# Mutating a minibinder against a Haloquadratum walsbyi GNAT family acetyltransferase

The site on this GNAT family acetyltransferase from Haloquadratum walsbyi posed a mixed chemical problem. Small nonpolar side chains lay among polar and charged ones on a mostly helical surface, and a binder had to cover the former without stranding the latter away from water or a partner.

The target sequence: MQDTITIEHPSVGAVNEITDMWVELAADQREYESYIQPEESREAVREMIAHRIASDCVYVACVETDGQEQEQTQILGFVTYEIERGAYALSETRGIIQNLYVTPSKRGAGIGTQLLCAAEDKLHNQGATVITLETLAENTRAQEFYRQHGYDAHRVQFERTLDFTEEN

The starting minibinder, 66 residues long: MVDLDDLTEPERRDYRYLVRSTARLLAEKQGTDDVEGIERVLREFSLEQLRRLHRSVMRQNGYLNA

The predicted pose of the binder on its target:
């Protein structure tokens, strides 16, 4: 095998590539009733990703292609995470995994697991005793992935569409 | 992204400083020689975005408290 996949903290030089992947992730989630507008969010997300990179809160999965005179690093996926800094005093230090994405052509090869485990290990080393994340209710594939990694539902979010325009 | 002609002279000086300073701090943290590559990406950021990023990086290094 000539392709080696590594999990590493990216340079801020990769921010545009990672932001493109975030836009792809956000677009994919429309299928599951996400309200996020991917392109309209791009600029704000790019800045957020730059801050996460600067604070070592991003891992990327990279492949290096042998035989190139110039080094060619291709990013195949990423994960963003952080230690929760909420207003409340909690009985646990919580880590949050915000985004986890693997390019469609490379799914099913364990890259998502490698990214998840790296984020979990990093958060644990930073003192987290609990890790939380969210998936959209209709995204059953993501739910099964996290369940296989030991995640269970802890909080359920409910919503109701308000329809006052027809009568009023 | 950023058009330096839209900035005042003090703002242009600040902008150039922020790009250079932030890129050097990030390159040092990452253990890379490619400061110029980082600067190229940072030039896509607005002055206000650079101020926020630079402040965040400086806090990580213990130079700022506010």
């Amino acid at each position: 095998m000539q392709d080696t996949i590594t999990i590493e903290h990216p340079s801020v030089g990769a921010v545009n590539e990672i932001t493109d992947m975030w836009v792809e992730l956000a677009a994919d989630q429309r299928e599951y009733e996400s309200y996020i507008q991917p392109e309209e969010s791009r600029e704000a997300v790019r800045e957020m990703i730059a801050h996460r990179i600067a604070s070592d809160c991003v891992y990327v999965a990279c492949v290096e292609t042998d035989g190139q005179e110039q080094e060619q690093t291709q990013i195949l996926g990423f994960v963003t995470y952080e230690i929760e800094r909420g207003a409340y005093a909690l009985s646990e230090t919580r880590g949050i995994i915000q985004n986890l994405y693997v390019t469609p052509s490379k799914r099913g090869a364990g890259i998502g697991t490698q990214l998840l485990c790296a984020a979990e290990d990093k958060l644990h080393n930073q003192g987290a005793t609990v890790i939380t994340l969210e998936t959209l209710a209709e995204n059953t594939r993501a739910q099964e992935f996290y369940r296989q990694h030991g995640y269970d539902a802890h909080r359920v979010q409910f919503e109701r569409t308000l329809d006052f325009t027809e009568e009023n | 992204m950023v058009d330096l002609d839209d900035l005042t002279e003090p703002e242009r000086r600040d902008y150039r400083y922020l790009v250079r300073s932030t890129a050097r701090l990030l390159a040092e943290k990452q253990g890379t020689d490619d400061v110029e590559g980082i600067e190229r990406v940072l030039r896509e950021f607005s002055l206000e975005q650079l101020r926020r990023l630079h402040r965040s990086v400086m806090r990580q290094n213990g130079y700022l408290n506010a």

The binder met the site with three helices and a loop. Its nonpolar side chains lay against target V12, G13, A50 and A54, while its charged ones paired with target R46, E47 and D56. A script chose the mutations and applied them to the running best. All structures and binding outcomes here were computed predictions, and none was measured in an experiment.

## Q to E at position 30

Changing Q to E at position 30 was predicted to strengthen binding. In helix 1, the glutamine had hydrogen bonded to target S11 and the backbone of target P10. Glutamate kept the S11 interactions but bonded to the backbone of target V12 instead. A carboxylate is a good acceptor for backbone NH groups near the start of a helix, which may explain the gain. E30 was carried forward.

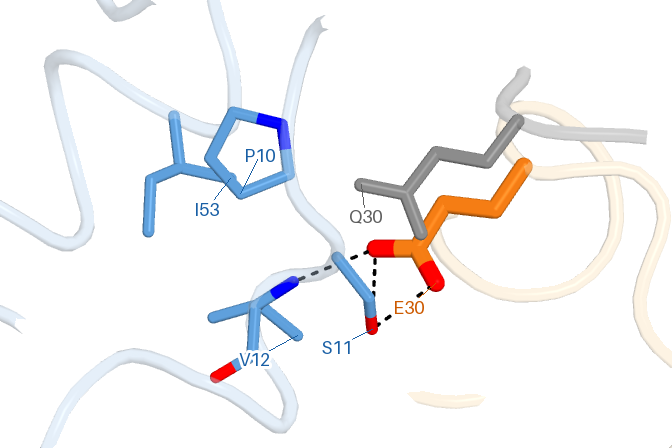
Q to E at position 30, with the old side chain in gray, the new one in orange, and target P10, S11, V12 and I53 in blue. The close-ups each come from a single predicted structure, whose polar contacts are dashed; the description keeps to bonds found in a majority of the models.

## K to M at position 29 and F to Y at position 45

The variant combining K to M at position 29 with F to Y at position 45 came out far behind in the prediction. Binder K29 had formed a salt bridge with target D56, and the binder's loop residue F45 had rested against target R46, E47 and A50. The mutated binder could not be placed reliably. Losing the charge pair or burying a new hydroxyl could each have been responsible.

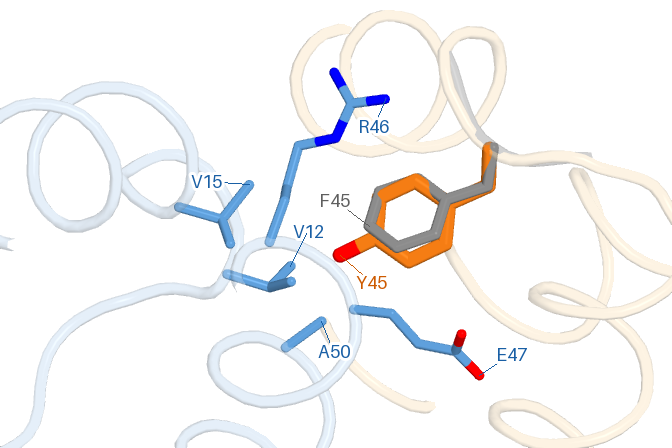
F to Y at position 45, overlaid on the earlier design's pose, with target V12, V15, R46, E47 and A50.

## E to Q at position 30 and L to S at position 53

Together, E to Q at position 30 and L to S at position 53 were predicted to weaken binding greatly, and no trustworthy complex emerged. The first mutation only restored the starting residue, which had supported an interface, so the second was the likelier cause of the collapse. L53 in helix 3 had covered target A50 and H51, a job for which serine was probably too small and polar.

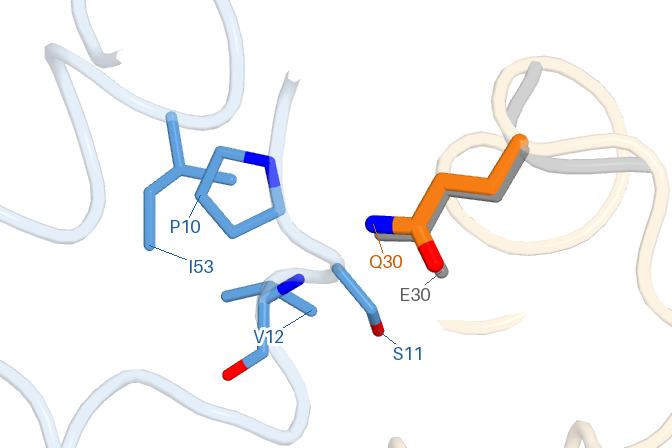
E to Q at position 30, superimposed on the earlier pose beside target P10, S11, V12 and I53.

## E to H at position 30

With E to H at position 30, the design fell behind the running best in the prediction. Histidine still leaned on target S11, but the hydrogen bonds to S11 and the target V12 backbone were gone. This suggested that the position needed a well placed acceptor as well as surface contact.

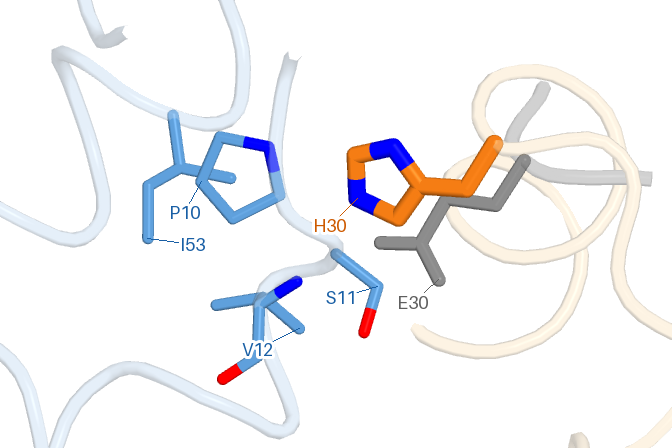
E to H at position 30, near target P10, S11, V12 and I53.

## F to K at position 45

Predicted binding dropped sharply after mutating F to K at position 45, and the binder's placement became uncertain. Lysine might seem a natural partner for target E47, but the phenyl ring had also covered target R46 and A50. The mutation probably removed a broad nonpolar face while bringing a positive charge close to that arginine.

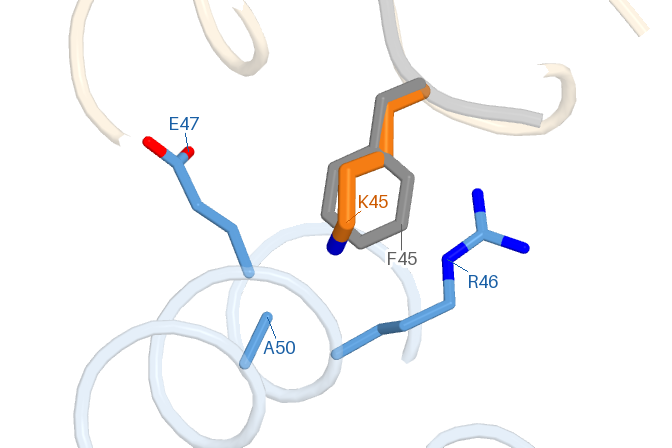
F to K at position 45, laid onto the earlier pose with target R46, E47 and A50.

## L to K at position 26

Mutating L to K at position 26 put the variant far behind in the prediction. From helix 1, the leucine had spanned target V12 and A54, neither of which has a side chain able to offset a charge. No dependable binding arrangement was found with lysine, plausibly because burying its amino group there was too costly.

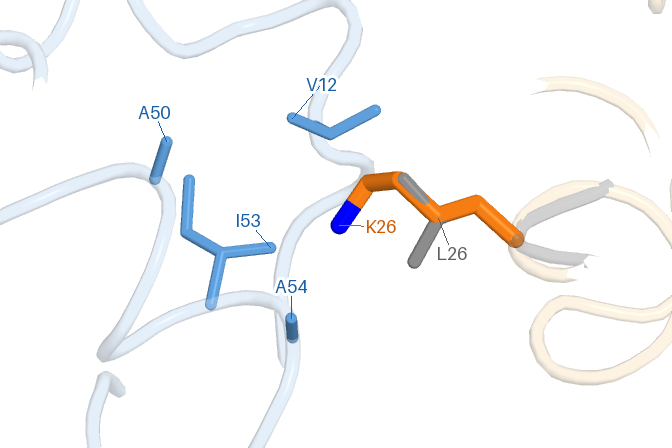
L to K at position 26, overlaid on the earlier pose with target V12, A50, I53 and A54.

## V to L at position 41 and S to T at position 56

The pairing of V to L at position 41 with S to T at position 56 came out ahead in the prediction. In helix 2, valine had contacted target G13, whereas the longer leucine reached target V12 and V15. In helix 3, serine had only grazed target H51, whereas threonine hydrogen bonded to it.

Elsewhere, binder K29 gained contact with target A54 and a hydrogen bond to the target I53 backbone, while binder F45 lost touch with target R46. Fuller nonpolar coverage and a better positioned hydroxyl were both plausible contributors, but neither was tested alone. Both mutations joined the running best.

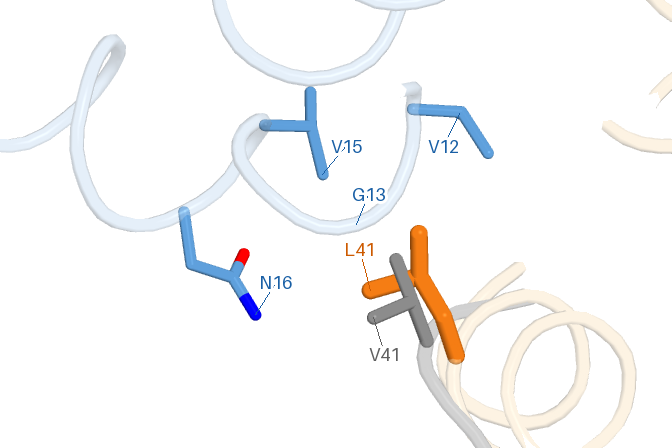
V to L at position 41, with target V12, G13, V15 and N16.

## I to F at position 38 and L to T at position 53

A large loss of binding was predicted for I to F at position 38 with L to T at position 53. Binder I38, in helix 2, had sat against target V12, and binder L53 against target A50 and H51. The variant adopted a different pose in which neither new residue held a consistent contact. The ring may have been too bulky, the threonine too short and polar, or both.

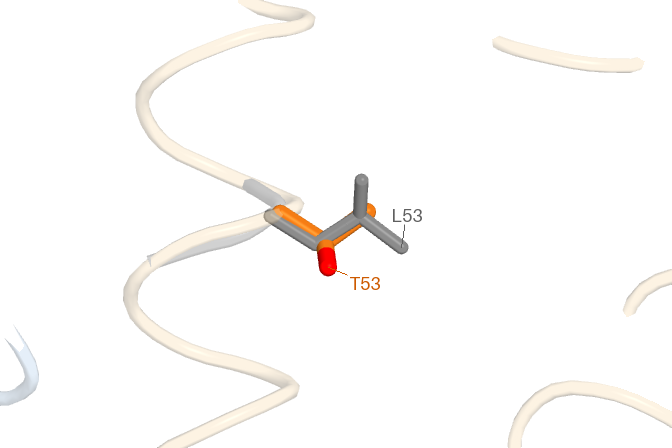
L to T at position 53, with the old binder laid onto the new pose and no target residue near enough to draw.

## E to Q at position 30 and Q to A at position 60

Combining E to Q at position 30 with Q to A at position 60 was predicted to weaken binding. Binder Q30 stayed against target S11 but made neither of the glutamate's hydrogen bonds. In helix 3, A60 gave up the contact with target S55 and only brushed target A54. Binder K29 also lost its hold on target I53 and A54, although binder F45 and T56 gained packing. The result fitted the earlier preference for E30, without separating the two mutations.

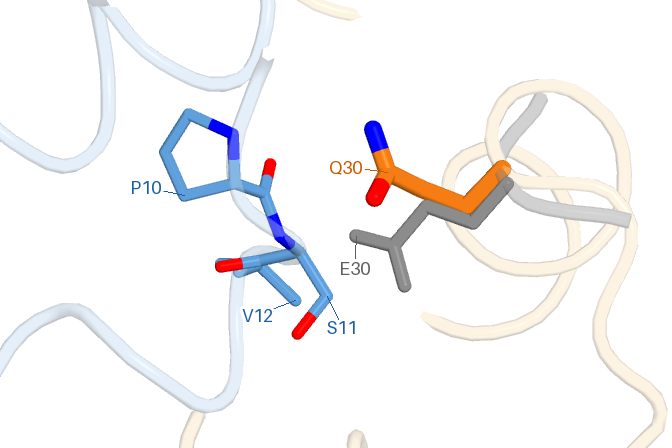
E to Q at position 30, next to target P10, S11 and V12.

## L to M at position 50 and N to A at position 61

The prediction put L to M at position 50 with N to A at position 61 ahead of the running best. Neither helix 3 position consistently touched the target before or after, and the only contact gained was between binder F45 and target R46. The contacts did not really explain the improvement, though altered internal packing or alanine's preference for helices might have contributed. Both mutations were kept.

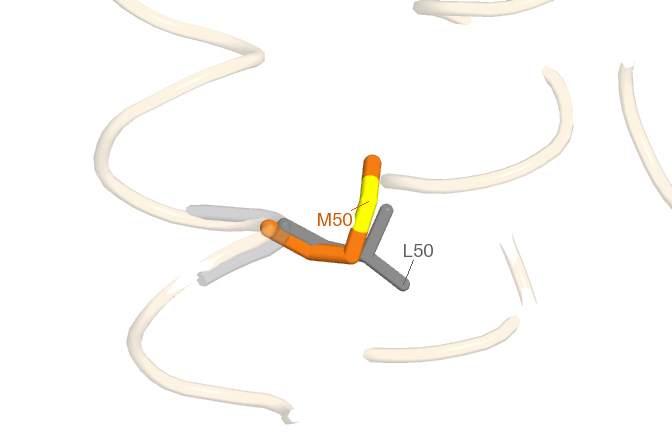
L to M at position 50, with no target residue close enough to show.

## D to N at position 3 and E to Q at position 44

Predicted binding was about unchanged by D to N at position 3 with E to Q at position 44. Position 3 lay in a loop off the interface. In helix 2, E44 had hydrogen bonded to target N16 and engaged target R46 through a backbone hydrogen bond and a salt bridge. Glutamine lost the charge pair but still hydrogen bonded to both residues, which may have compensated. Binder E30 also lost its hydrogen bond to target S11. Neither mutation was retained.

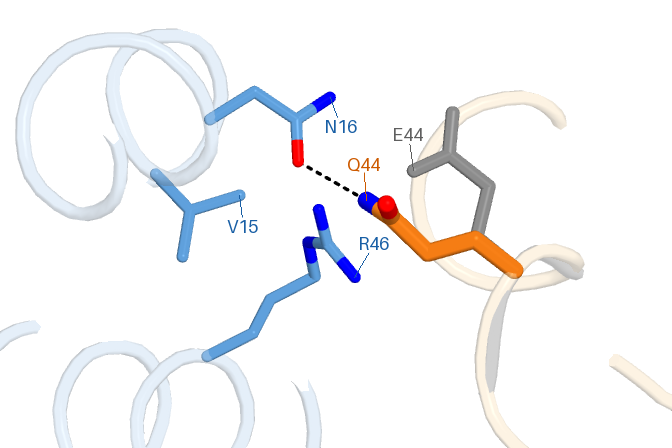
E to Q at position 44, with target V15, N16 and R46.

## V to A at position 57 and Q to A at position 60

The variant with V to A at position 57 and Q to A at position 60 finished roughly level in the prediction and was not adopted. Binder position 57 lost a marginal contact with target A54, and A60 only skimmed target A54 and S55, while binder T56 settled against target H51. The two trimmed helix 3 side chains apparently contributed little, which pointed toward position 30 as the source of the earlier loss with Q30 and A60.

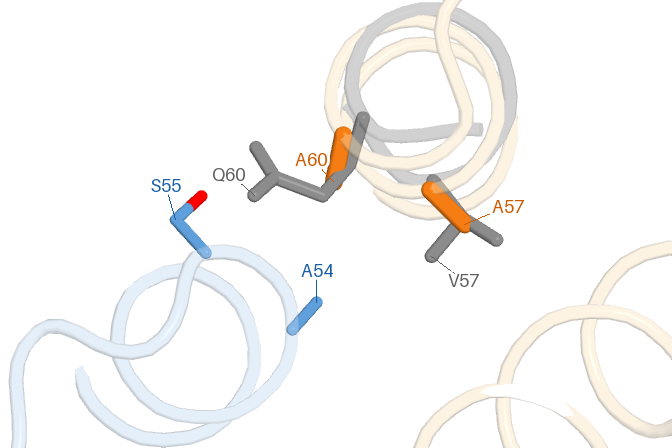
Q to A at position 60 and V to A at position 57, beside target A54 and S55.

## E to D at position 28

Shortening E to D at position 28 made no appreciable difference to predicted binding. This helix 1 residue had no lasting contact with the target in either form, and its charge was preserved. The running best kept E28.

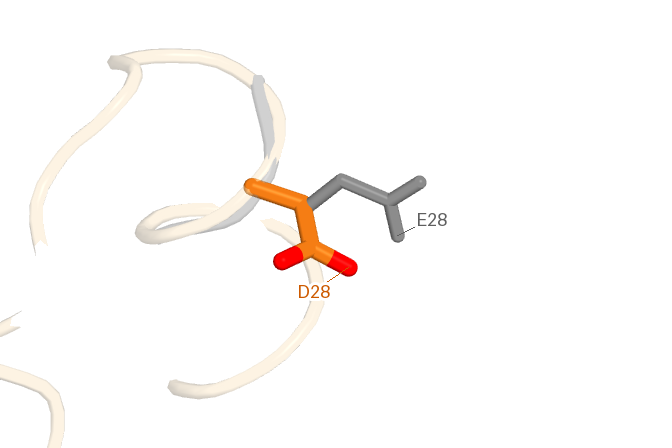
E to D at position 28, with no target residue within drawing distance.

## E to R at position 44

Switching E to R at position 44 was predicted to weaken binding severely. The binder moved to another pose, where the arginine found no regular partner on the target. Glutamate had engaged target N16 and R46, so a longer, positive side chain was probably repelled by R46 or crowded out. Since neutral glutamine had been tolerated, loss of the salt bridge alone was an unlikely explanation.

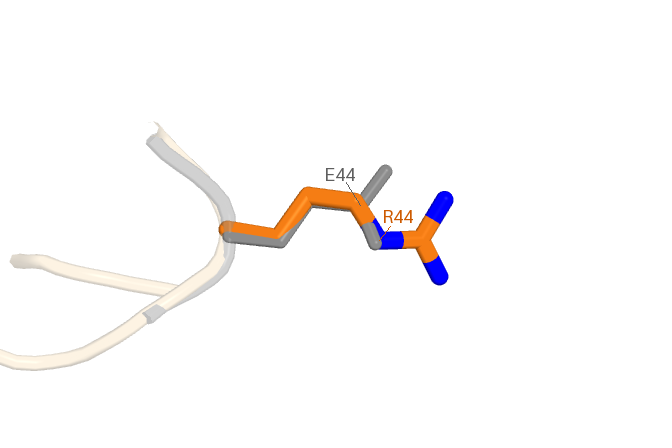
E to R at position 44, with the old binder superimposed on the new pose and no target residue close enough to draw.

## K to F at position 29 and L to P at position 53

Introducing K to F at position 29 and L to P at position 53 left the design far behind in the prediction, with no credible docking. Phenylalanine could not reproduce the lysine's salt bridge to target D56 or its hydrogen bond to the target I53 backbone. Proline removed the leucine covering target A50 and H51 and may also have distorted helix 3. Either mutation could have been enough.

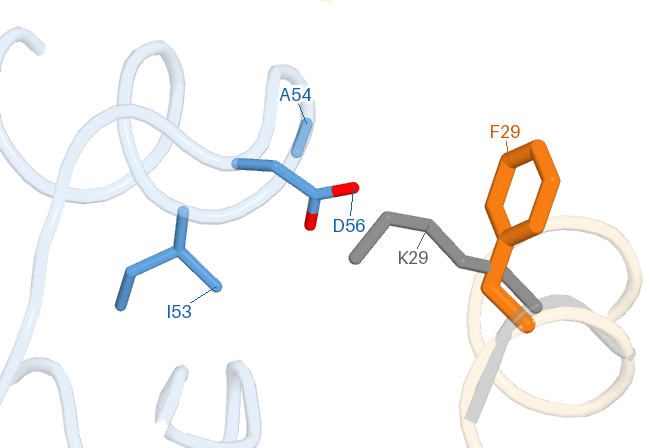
K to F at position 29, overlaid on the earlier pose with target I53, A54 and D56.

## E to Q at position 44 and Q to A at position 60

E to Q at position 44 with Q to A at position 60 produced a near tie in the prediction. Binder Q44 again hydrogen bonded to target N16 and R46. Position 60 lost its contact with target S55, and binder E30 its hydrogen bond to target S11. New packing of binder L41 against target G13, and binder T56 against target H51, may have offset these losses. The running best stood.

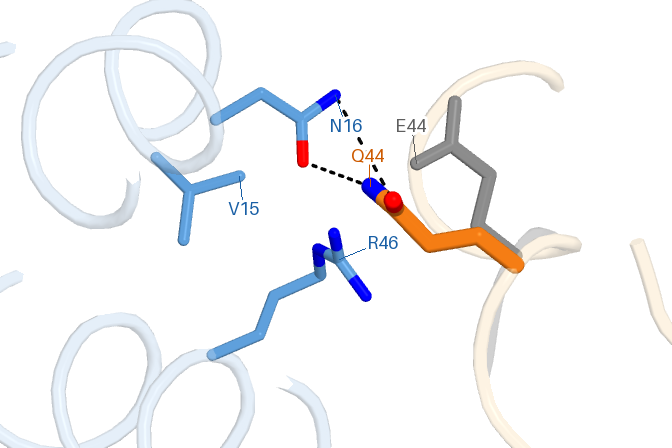
E to Q at position 44, facing target V15, N16 and R46.

## E to Q at position 44

On its own, E to Q at position 44 left predicted binding essentially where it was. The amide kept hydrogen bonds to target N16 and R46, binder L41 picked up target G13, and binder E30 again lost its bond to target S11. This isolated mutation indicated that the salt bridge was dispensable when hydrogen bonding remained, but it offered no gain, so E44 stayed.

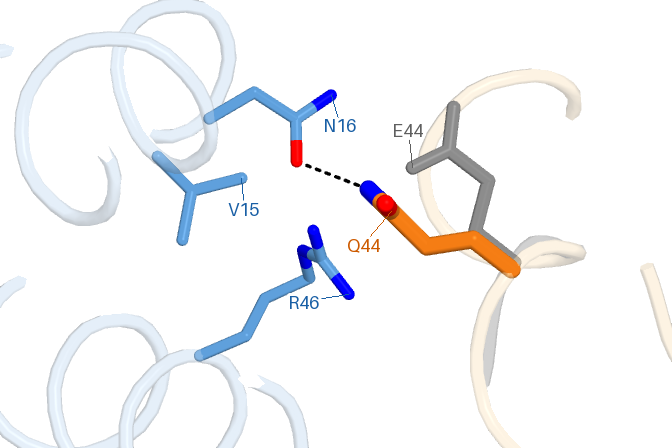
E to Q at position 44, shown alongside target V15, N16 and R46.

## R to A at position 40 and Q to A at position 60

Mutating R to A at position 40 and Q to A at position 60 came out about even in the prediction. Position 40 in helix 2 had no persistent target contact in either form. As before, A60 let go of target S55 while binder T56 gained packing with target H51, perhaps a fair trade. Neither mutation was carried forward.

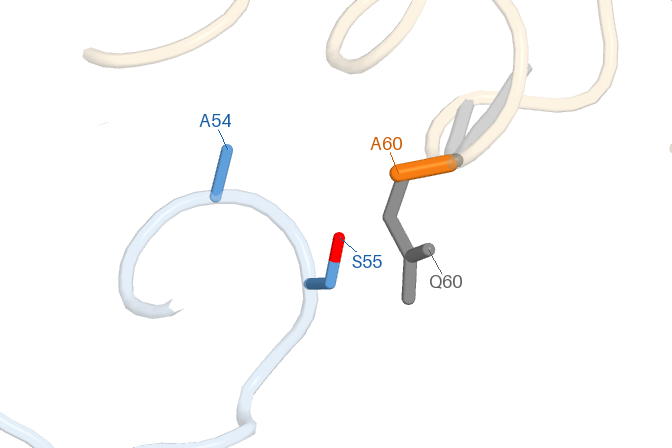
Q to A at position 60, near target A54 and S55.

## The resulting design and the target's preferences

The overall best design carried Q to E at position 30, V to L at position 41, L to M at position 50, S to T at position 56 and N to A at position 61. It came out far ahead of the start in the prediction, with a confidently modelled interface.

Its sequence: MVDLDDLTEPERRDYRYLVRSTARLLAEKEGTDDVEGIERLLREFSLEQMRRLHRTVMRQAGYLNA

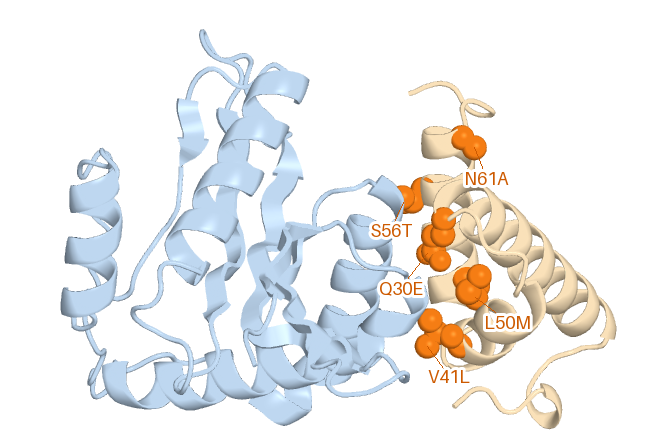
The whole final complex, with the target in pale blue, the binder in pale orange and the side chains that differ from the start as orange spheres.

The predictions favored a nonpolar center, with binder L26, I38 and L41 around target V12, and binder F45 and L53 around target A50. Lysine at position 26 or 45 was enough to disrupt the modelled complex. Every variant replacing L53 also fared badly, as did those with F38 or Y45, although each carried a second mutation.

Around that center, they favored matched polar partners. Glutamate did best of the residues tried at binder position 30, facing target S11 and the V12 backbone. Position 44 accepted glutamate or glutamine opposite target N16 and R46. Binder K29 opposite target D56, and the binder's L41 and T56, had support only from paired mutations. Binder Q49 and R52 engaged target E47 but were never varied, while binder positions 3, 28, 40, 57 and 60 appeared tolerant of the changes tried.

On these predictions, the things to avoid were charge in the nonpolar center, small polar residues or proline at binder position 53, loss of the carboxylate at binder position 30, and a positive side chain facing target R46.